# Mutations in a minibinder against an SIS domain-containing protein

The target is an SIS domain-containing protein from unclassified Bdellovibrionales.

Target sequence: MENIKPETLNKAFNVIETAINSGGRVLIAGNGGSASIADHASCDWSKGTMSKKYKPLPVISLASNVSLMTAIANDFGYDEIFSTQLRILGKGGDVLILISSSGNSPNVLKAAHEARSIGIKTVGLSGFAGGKLMELVDAPVHVEYSNYGVAEDAHQILLHVFSQVLAARRDK

Starting binder sequence: RRPLSLFSRGFVESEPIQEIIEEYADSDDDSDDFFLEFFERMREIAEEEYGIDPDNEKFVALLEAAR

Predicted complex (target, then binder):
Amino acid sequence: MENIKPETLNKAFNVIETAINSGGRVLIAGNGGSASIADHASCDWSKGTMSKKYKPLPVISLASNVSLMTAIANDFGYDEIFSTQLRILGKGGDVLILISSSGNSPNVLKAAHEARSIGIKTVGLSGFAGGKLMELVDAPVHVEYSNYGVAEDAHQILLHVFSQVLAARRDK
Amino acid sequence: RRPLSLFSRGFVESEPIQEIIEEYADSDDDSDDFFLEFFERMREIAEEEYGIDPDNEKFVALLEAAR
């Protein structure tokens, strides 16, 4: 019998910390409110940790380059907006955090598949019933709640806590 | 009243929460229940220091995700 539930958040944190300690970067992606969370996290994990005198974490949001996102969407399809960016700038040893309250957004699912083919470890944050994302990622984090506001707020709190713990551990 | 902003940057970065973070940052052990304990202590602080209902949906959701 597998005993993985008490370790879910620890597994996600360890996947991220291992990637950073090995010289990898953290890539974050999501749609709508989750795109805002990804952009906020890229600021929070880098400049925000500097305000507490920690070394900045190496984070990039895949939801922030509107020109690239719209060019990909126009030429290759909206489903490709994150997976194509992984093909352009991703590398083995990076970690990808995918945020999808439904867990079924096609562009998020395609990014999870692309990450695997490149050797990028994945962390998935979902809500509601979890969706296909929870079956695809290396470290699933399922906030089982059927409300976008609650799920998104929980994802944001969790990422904020992760950034603070991770930054403090790197500084020691 | 329990405003949504209490789960914002200010709450996580408050002194009681930061003390917990620093305690766990100094740890070399890889406790299987680290985040469960963290969110349980966070919930207690929210209730005791800020008067937030400990059964707030966001705490319930975070604790279930940590279990």

All structures, and all judgments of whether a mutation strengthens, weakens or preserves binding, are computed rather than measured.

## V12L, E57P, K58V and A65V

Together, these mutations are predicted to improve binding. Binder L12 keeps target H160 and trades V161 for I157. In the fourth helix, P57 and V58 give up a hydrogen bond to target Y145 and a salt bridge to D153, but both pack against target V150, while V65 shifts from target V143 to L9. Nonpolar packing may suit this surface better than charge, though no single mutation can be credited. This candidate becomes the parent sequence.

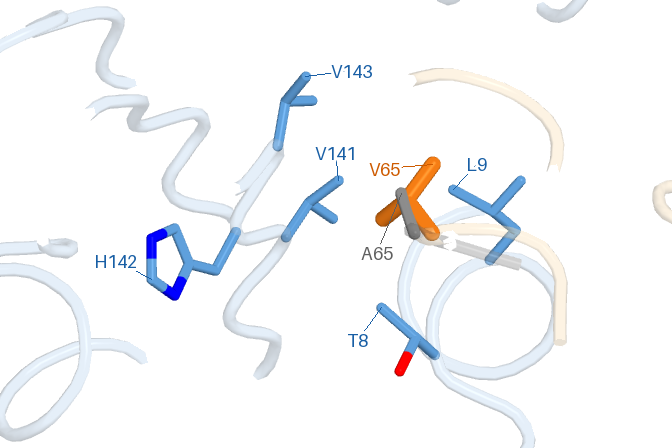
A65V near target L9 and V143, with the old side chain gray, the new one orange and target residues blue. Here and below, any dashes link polar atoms that lie close in one sampled model; a bond that most other predictions lack is treated as absent in the text.

## E13Q

E13Q is predicted to be harmful. Binder E13 hydrogen-bonds to target H160 and Q164, whereas Q13 only grazes Q164. The amide is similar in size, so it may simply be a poorer acceptor here than the carboxylate. E13 stays.

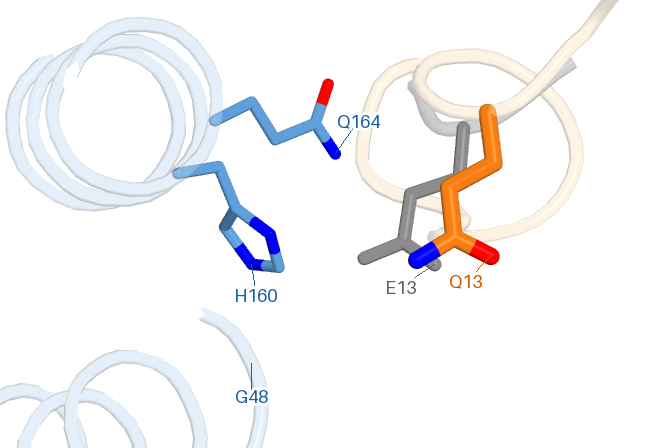
E13Q beside target H160 and Q164.

## F7V, D32H, F35E and L62Y

This candidate comes out far behind in the prediction, with no reliable bound structure. In the parent sequence, binder F35 lies against target L9, F13 and F162, and L62 against A154, I157 and L158. Introducing a charge and a bulky phenol at these nonpolar sites is plausibly costly, but the changes at binder positions 7 and 32 may also contribute. None is kept.

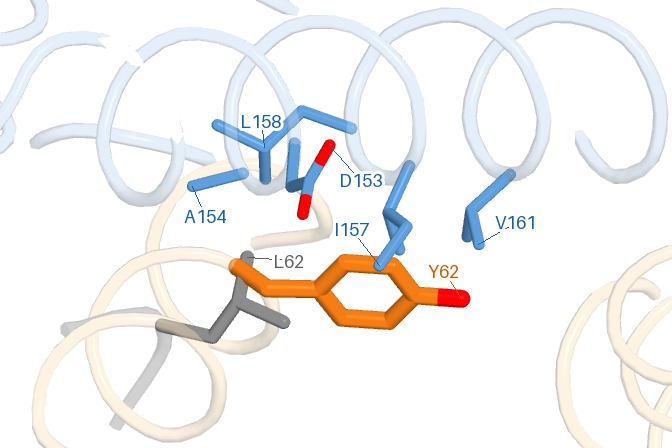
L62Y laid onto the earlier design's pose, near target A154, I157 and L158.

## E22Q

E22Q is predicted to be harmless. Binder E22 has no lasting target contact at this stage, and Q22 merely brushes target A168, so the charge appears to matter little. The parent sequence is retained.

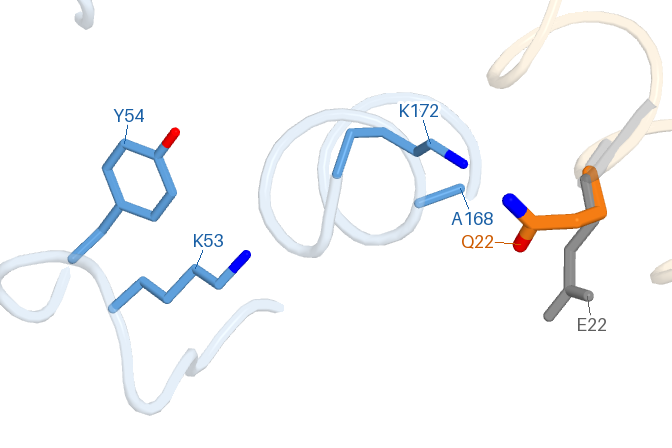
E22Q near target Y54, A168 and K172.

## L62R

L62R is predicted to impair binding severely, and the binder can no longer be placed with confidence. This mutation alone replaces the leucine lying against target A154, I157 and L158 with a long, charged side chain, which this hydrophobic patch probably cannot accommodate. It is rejected.

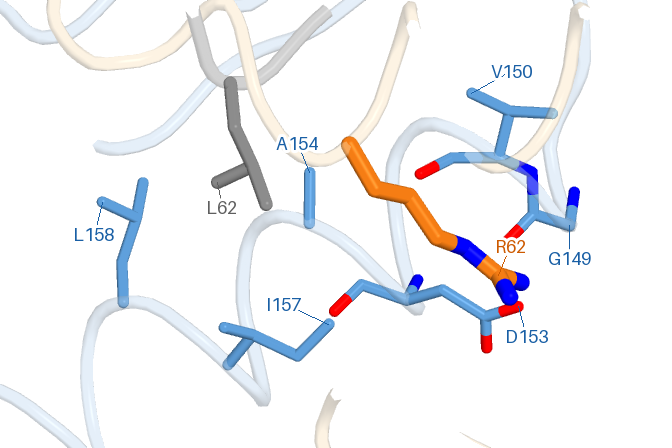
L62R laid onto the earlier design's pose, near target D153, A154, I157 and L158.

## L62M

L62M comes out behind in the prediction, though less drastically. Binder M62 still meets target A154 and I157 but loses L158. Hydrophobicity alone seems insufficient, and the branched leucine may fit more closely than flexible methionine. L62 remains.

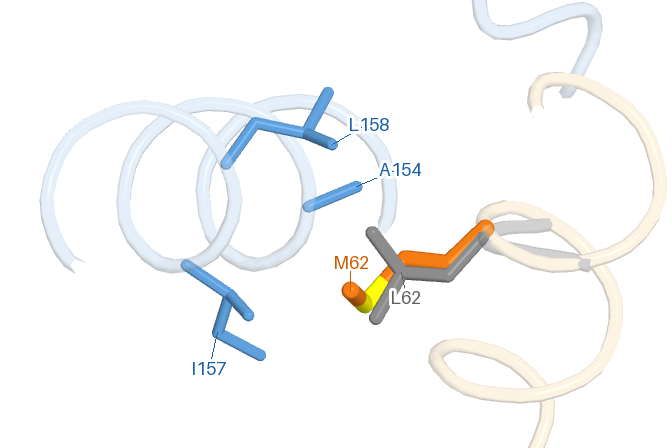
L62M against target A154, I157 and L158.

## E13S, Y24W, A25M and F38W

The combination is predicted to be very harmful and yields no dependable complex. Serine is probably too short to reproduce binder E13's hydrogen bonds. The other mutations enlarge side chains already resting on target V161, V165, A168 and R169, so crowding is also possible. All are discarded.

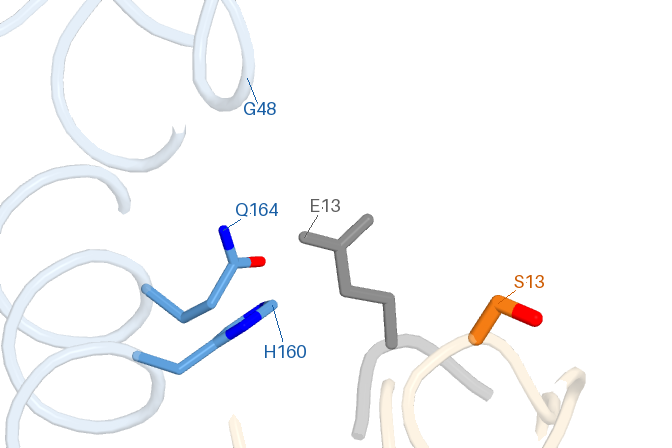
E13S laid onto the earlier design's pose, near target H160 and Q164.

## L6P, F7S, I21V and D30I

This set is predicted to be helpful. The smaller binder residues S7 and V21 preserve their predecessors' contacts, with target I157 and with Q164 and V165 respectively, while P6 only skims I157. The clearest change is in the loop after the second helix, where D30 had no stable partner: I30 packs against target F13 and R169, and binder S27 gains a backbone hydrogen bond to R169. This added anchorage may explain the gain, although it is not tested separately. All four mutations are carried forward.

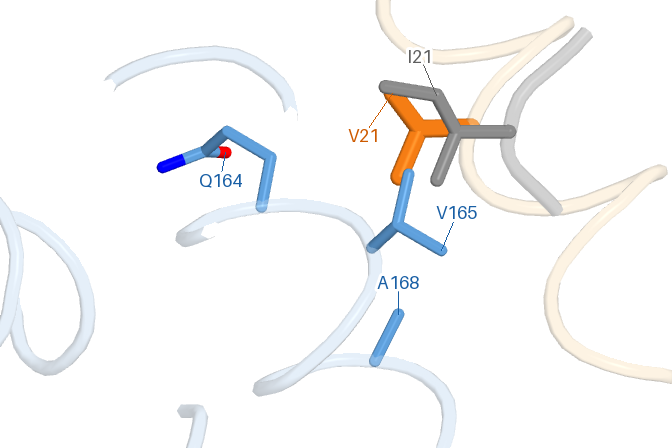
I21V beside target Q164, V165 and A168.

## E13D and Y24L

The pair comes out ahead in the prediction. Binder D13 keeps the hydrogen bond to target H160 and forms a salt bridge with K52, which E13 met through packing and a backbone hydrogen bond. Binder Y24 only grazed target R169, and L24 has no persistent contact. Elsewhere, binder R9 and Q18 gain hydrogen bonds to target H160 and Y54. The rearranged polar network may help, but either mutation could be responsible. Both enter the parent sequence.

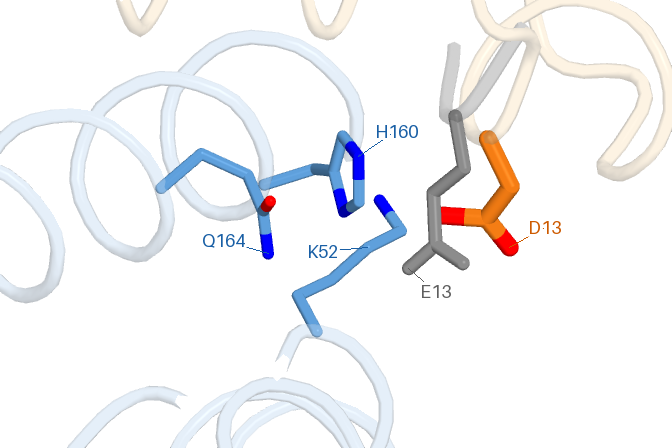
E13D near target K52, H160 and Q164.

## F34K

F34K is predicted to improve binding greatly. Binder F34 packed on target V165, whereas K34 makes no regular target contact. In its place, binder V21 and L24 now reach V165, and A25 gains a backbone hydrogen bond to target R169. Removing the ring may let the second helix settle against the target, although some contacts are lost, including those of binder F35 with target N10 and V161. The mutation is adopted.

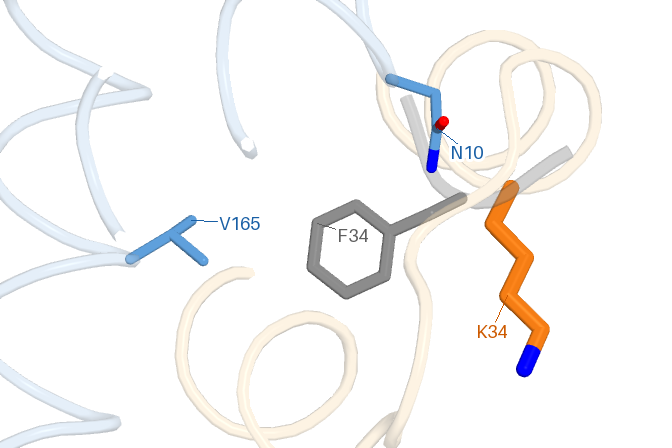
F34K near target N10 and V165.

## D13E and Y50F

These mutations are predicted to leave binding about the same. Binder E13 loses the salt bridge to target K52, packs on H160 and approaches the like-charged D44, while position 50 stays off the interface. The salt bridge thus appears dispensable, and the earlier gain cannot safely be assigned to it. The parent sequence stands.

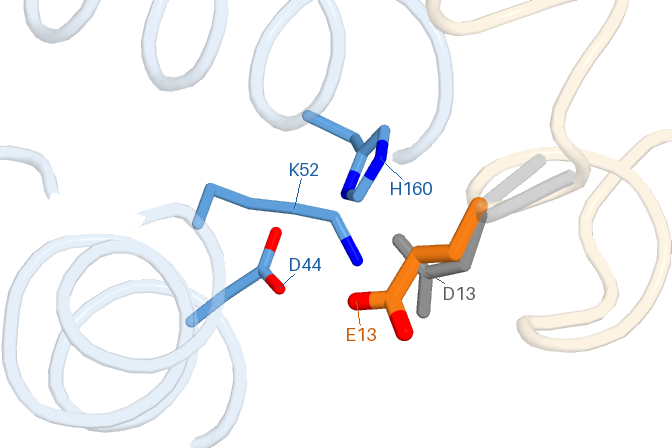
D13E among target D44, K52 and H160.

## A25D, D32L, A61W and A66E

This candidate falls far behind in the prediction and has no credible binding pose. Binder D32 hydrogen-bonds to the backbone of target T8, L9 and N10, which a leucine side chain cannot do. The binder alanines sit close to the target, A25 at A168, A61 at Y145 and A66 at K5, and may leave little room for bulk or charge. The causes cannot be separated, and the set is dropped.

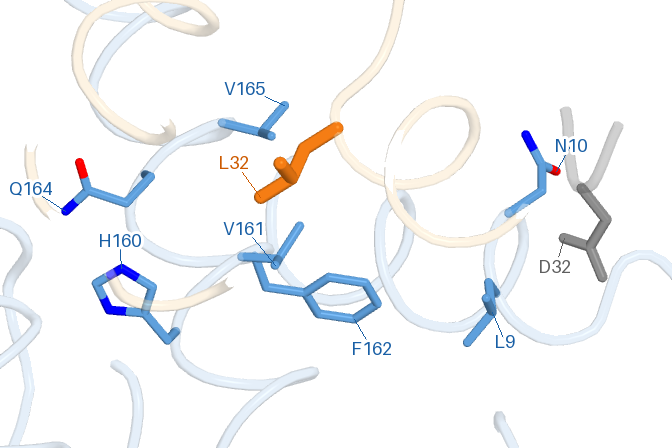
D32L laid onto the earlier design's pose, with target residues including L9 and N10.

## A46G

A46G is predicted to be harmless. Neither residue at this position in the binder's third helix engages the target, and glycine's lower helix propensity has no evident cost. A46 is retained.

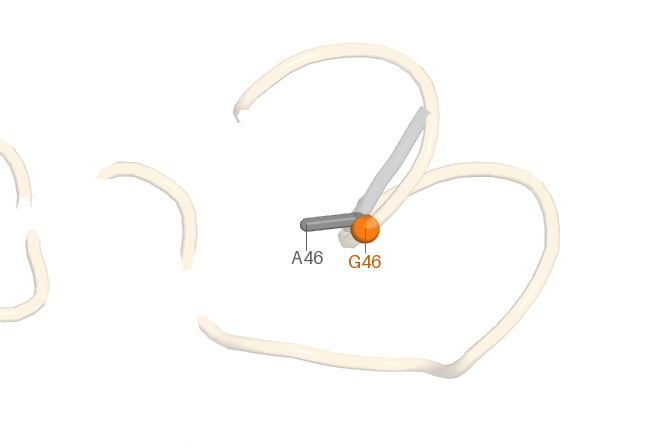
A46G, with no target residue close enough to be drawn.

## R9P

R9P makes little difference to predicted binding. Binder R9 forms a salt bridge with target D44 and a hydrogen bond with H160, and P9 keeps neither. The contacts do not explain this tolerance, though exposed polar pairs often contribute little because water competes for them. R9 stays.

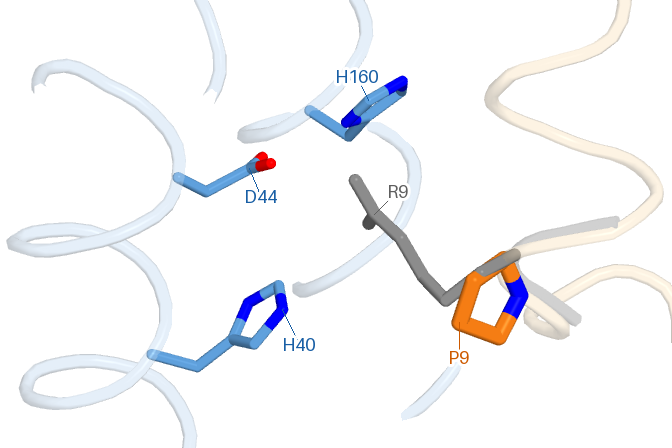
R9P near target H40, D44 and H160.

## D13Y, D26Q, D29S and L62F

Together these are predicted to impair binding. Binder Y13 exchanges the K52 salt bridge for a hydrogen bond to target D44, Q26 loses the salt bridge to target K172, and S29 loses hydrogen bonds to target N10 and N14. Binder F62 touches the same residues as leucine, though perhaps with a poorer fit. The accumulated polar losses are a possible cause, and the candidate is set aside.

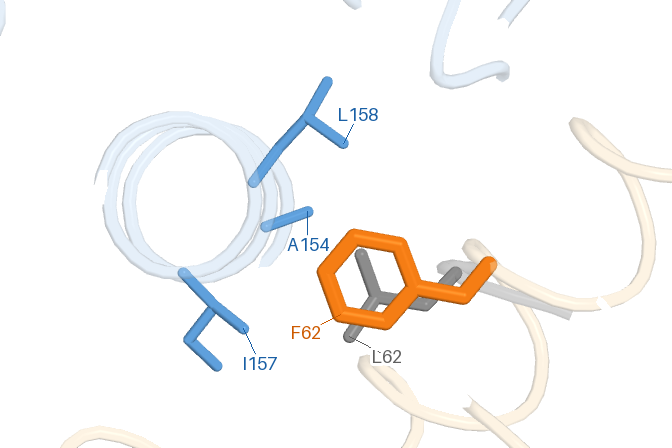
L62F against target A154, I157 and L158.

## P6V, E22P, D32E and A61E

These mutations are predicted to be strongly harmful, leaving the bound arrangement unresolved. Binder E22 now bonds to target Y54 and K172, and proline would remove those interactions and could distort the second helix. The longer E32 may miss the target backbone that D32 binds, while E61 puts a charge against target Y145. Any of these could contribute, and none is carried forward.

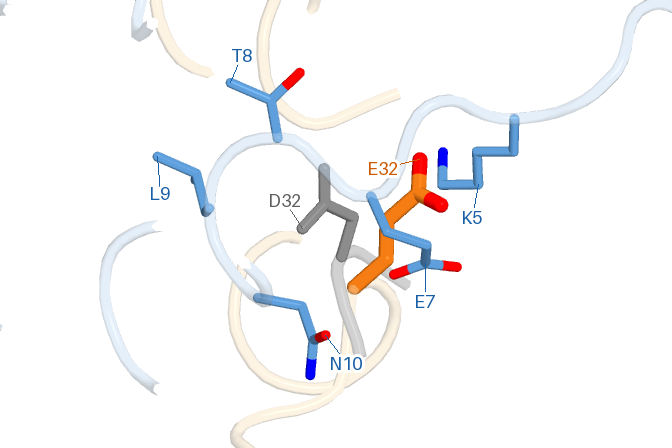
D32E laid onto the earlier design's pose, near target K5, E7, T8, L9 and N10.

## R1G and V60T

The pair is predicted to be harmless. Neither binder position holds a target contact before or after mutation, although binder V58 shifts from target V150 toward A154 and I157. The parent sequence is unchanged.

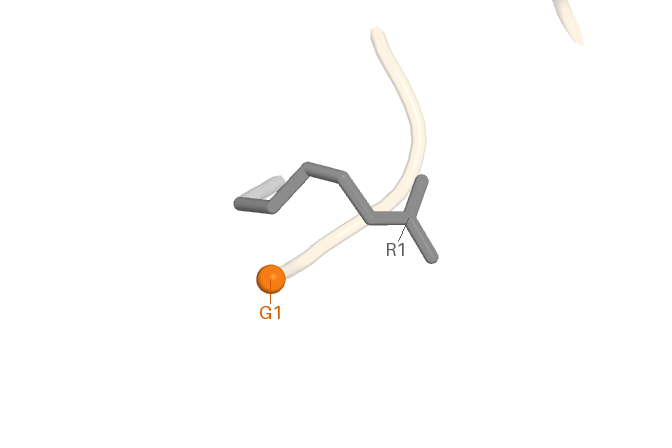
R1G, with no target residue near enough to be shown.

## S27N, I30V, P57S and R67Y

This candidate comes out far behind in the prediction. Binder N27 and V30 retain their predecessors' contacts, S57 adds a hydrogen bond to target Y145, and Y67 adds a backbone one to target K5. Hydrogen bonds from binder Q18 to target Y54 and from binder D29 to target N14 disappear, but such modest changes do not explain so large a decline. The mutations are rejected.

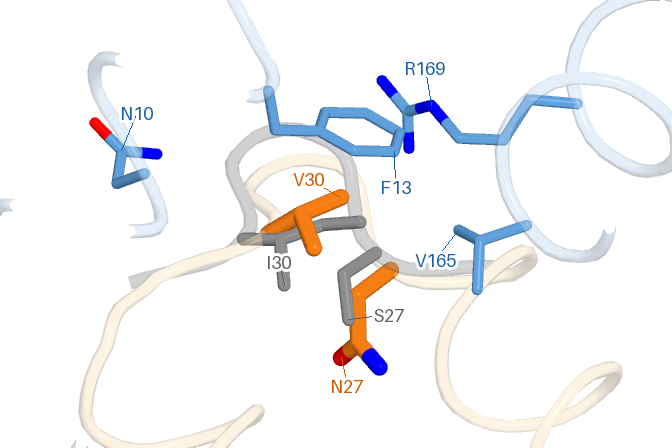
I30V and S27N near target N10, F13, V165 and R169.

## The resulting design

The best design overall is the F34K candidate, which also carries L6P, F7S, V12L, E13D, I21V, Y24L, D30I, E57P, K58V and A65V. It is predicted to bind far better than the starting design, with a confidently modelled interface.

Final binder sequence: RRPLSPSSRGFLDSEPIQEIVEELADSDDISDDKFLEFFERMREIAEEEYGIDPDNPVFVALLEVAR

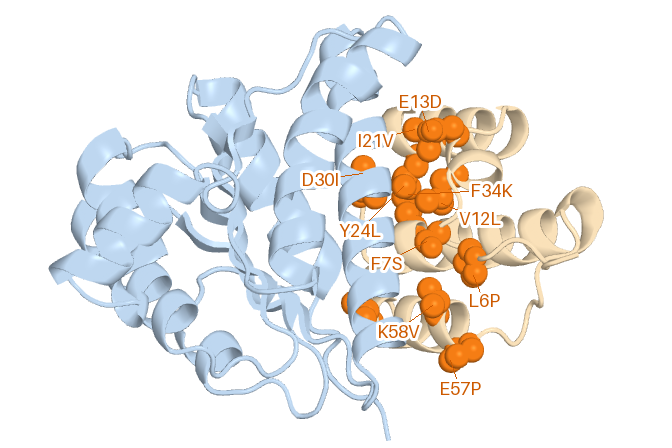
The final complex, with the target pale blue, the binder pale orange and side chains that differ from the start as orange spheres.

## What the predictions favor

The predictions favor close nonpolar packing across the target's helices. The clearest preference is for leucine at binder position 62, against target A154, I157 and L158, where methionine is worse and arginine far worse. Binder F35 and I30 cover target F13, while V21, L24 and A25 line V165 and A168. This last surface seems best left to aliphatic residues, since lysine is strongly favored over phenylalanine at nearby binder position 34. Binder P57, V58 and A61 supply compact side chains around target Y145 and V150.

Among polar positions, an acid is favored at binder position 13, near target H160. Binder D32 and the preceding loop hold target T8 to N10, N14 and R169 through hydrogen bonds and appear worth preserving, although that evidence comes only from combined mutations. The salt bridge from binder R9 appears optional, and binder positions 1, 46, 50 and 60 tolerate the changes tried. The main things to avoid are charge in the hydrophobic patches and, more tentatively, larger side chains at binder positions 25 and 61.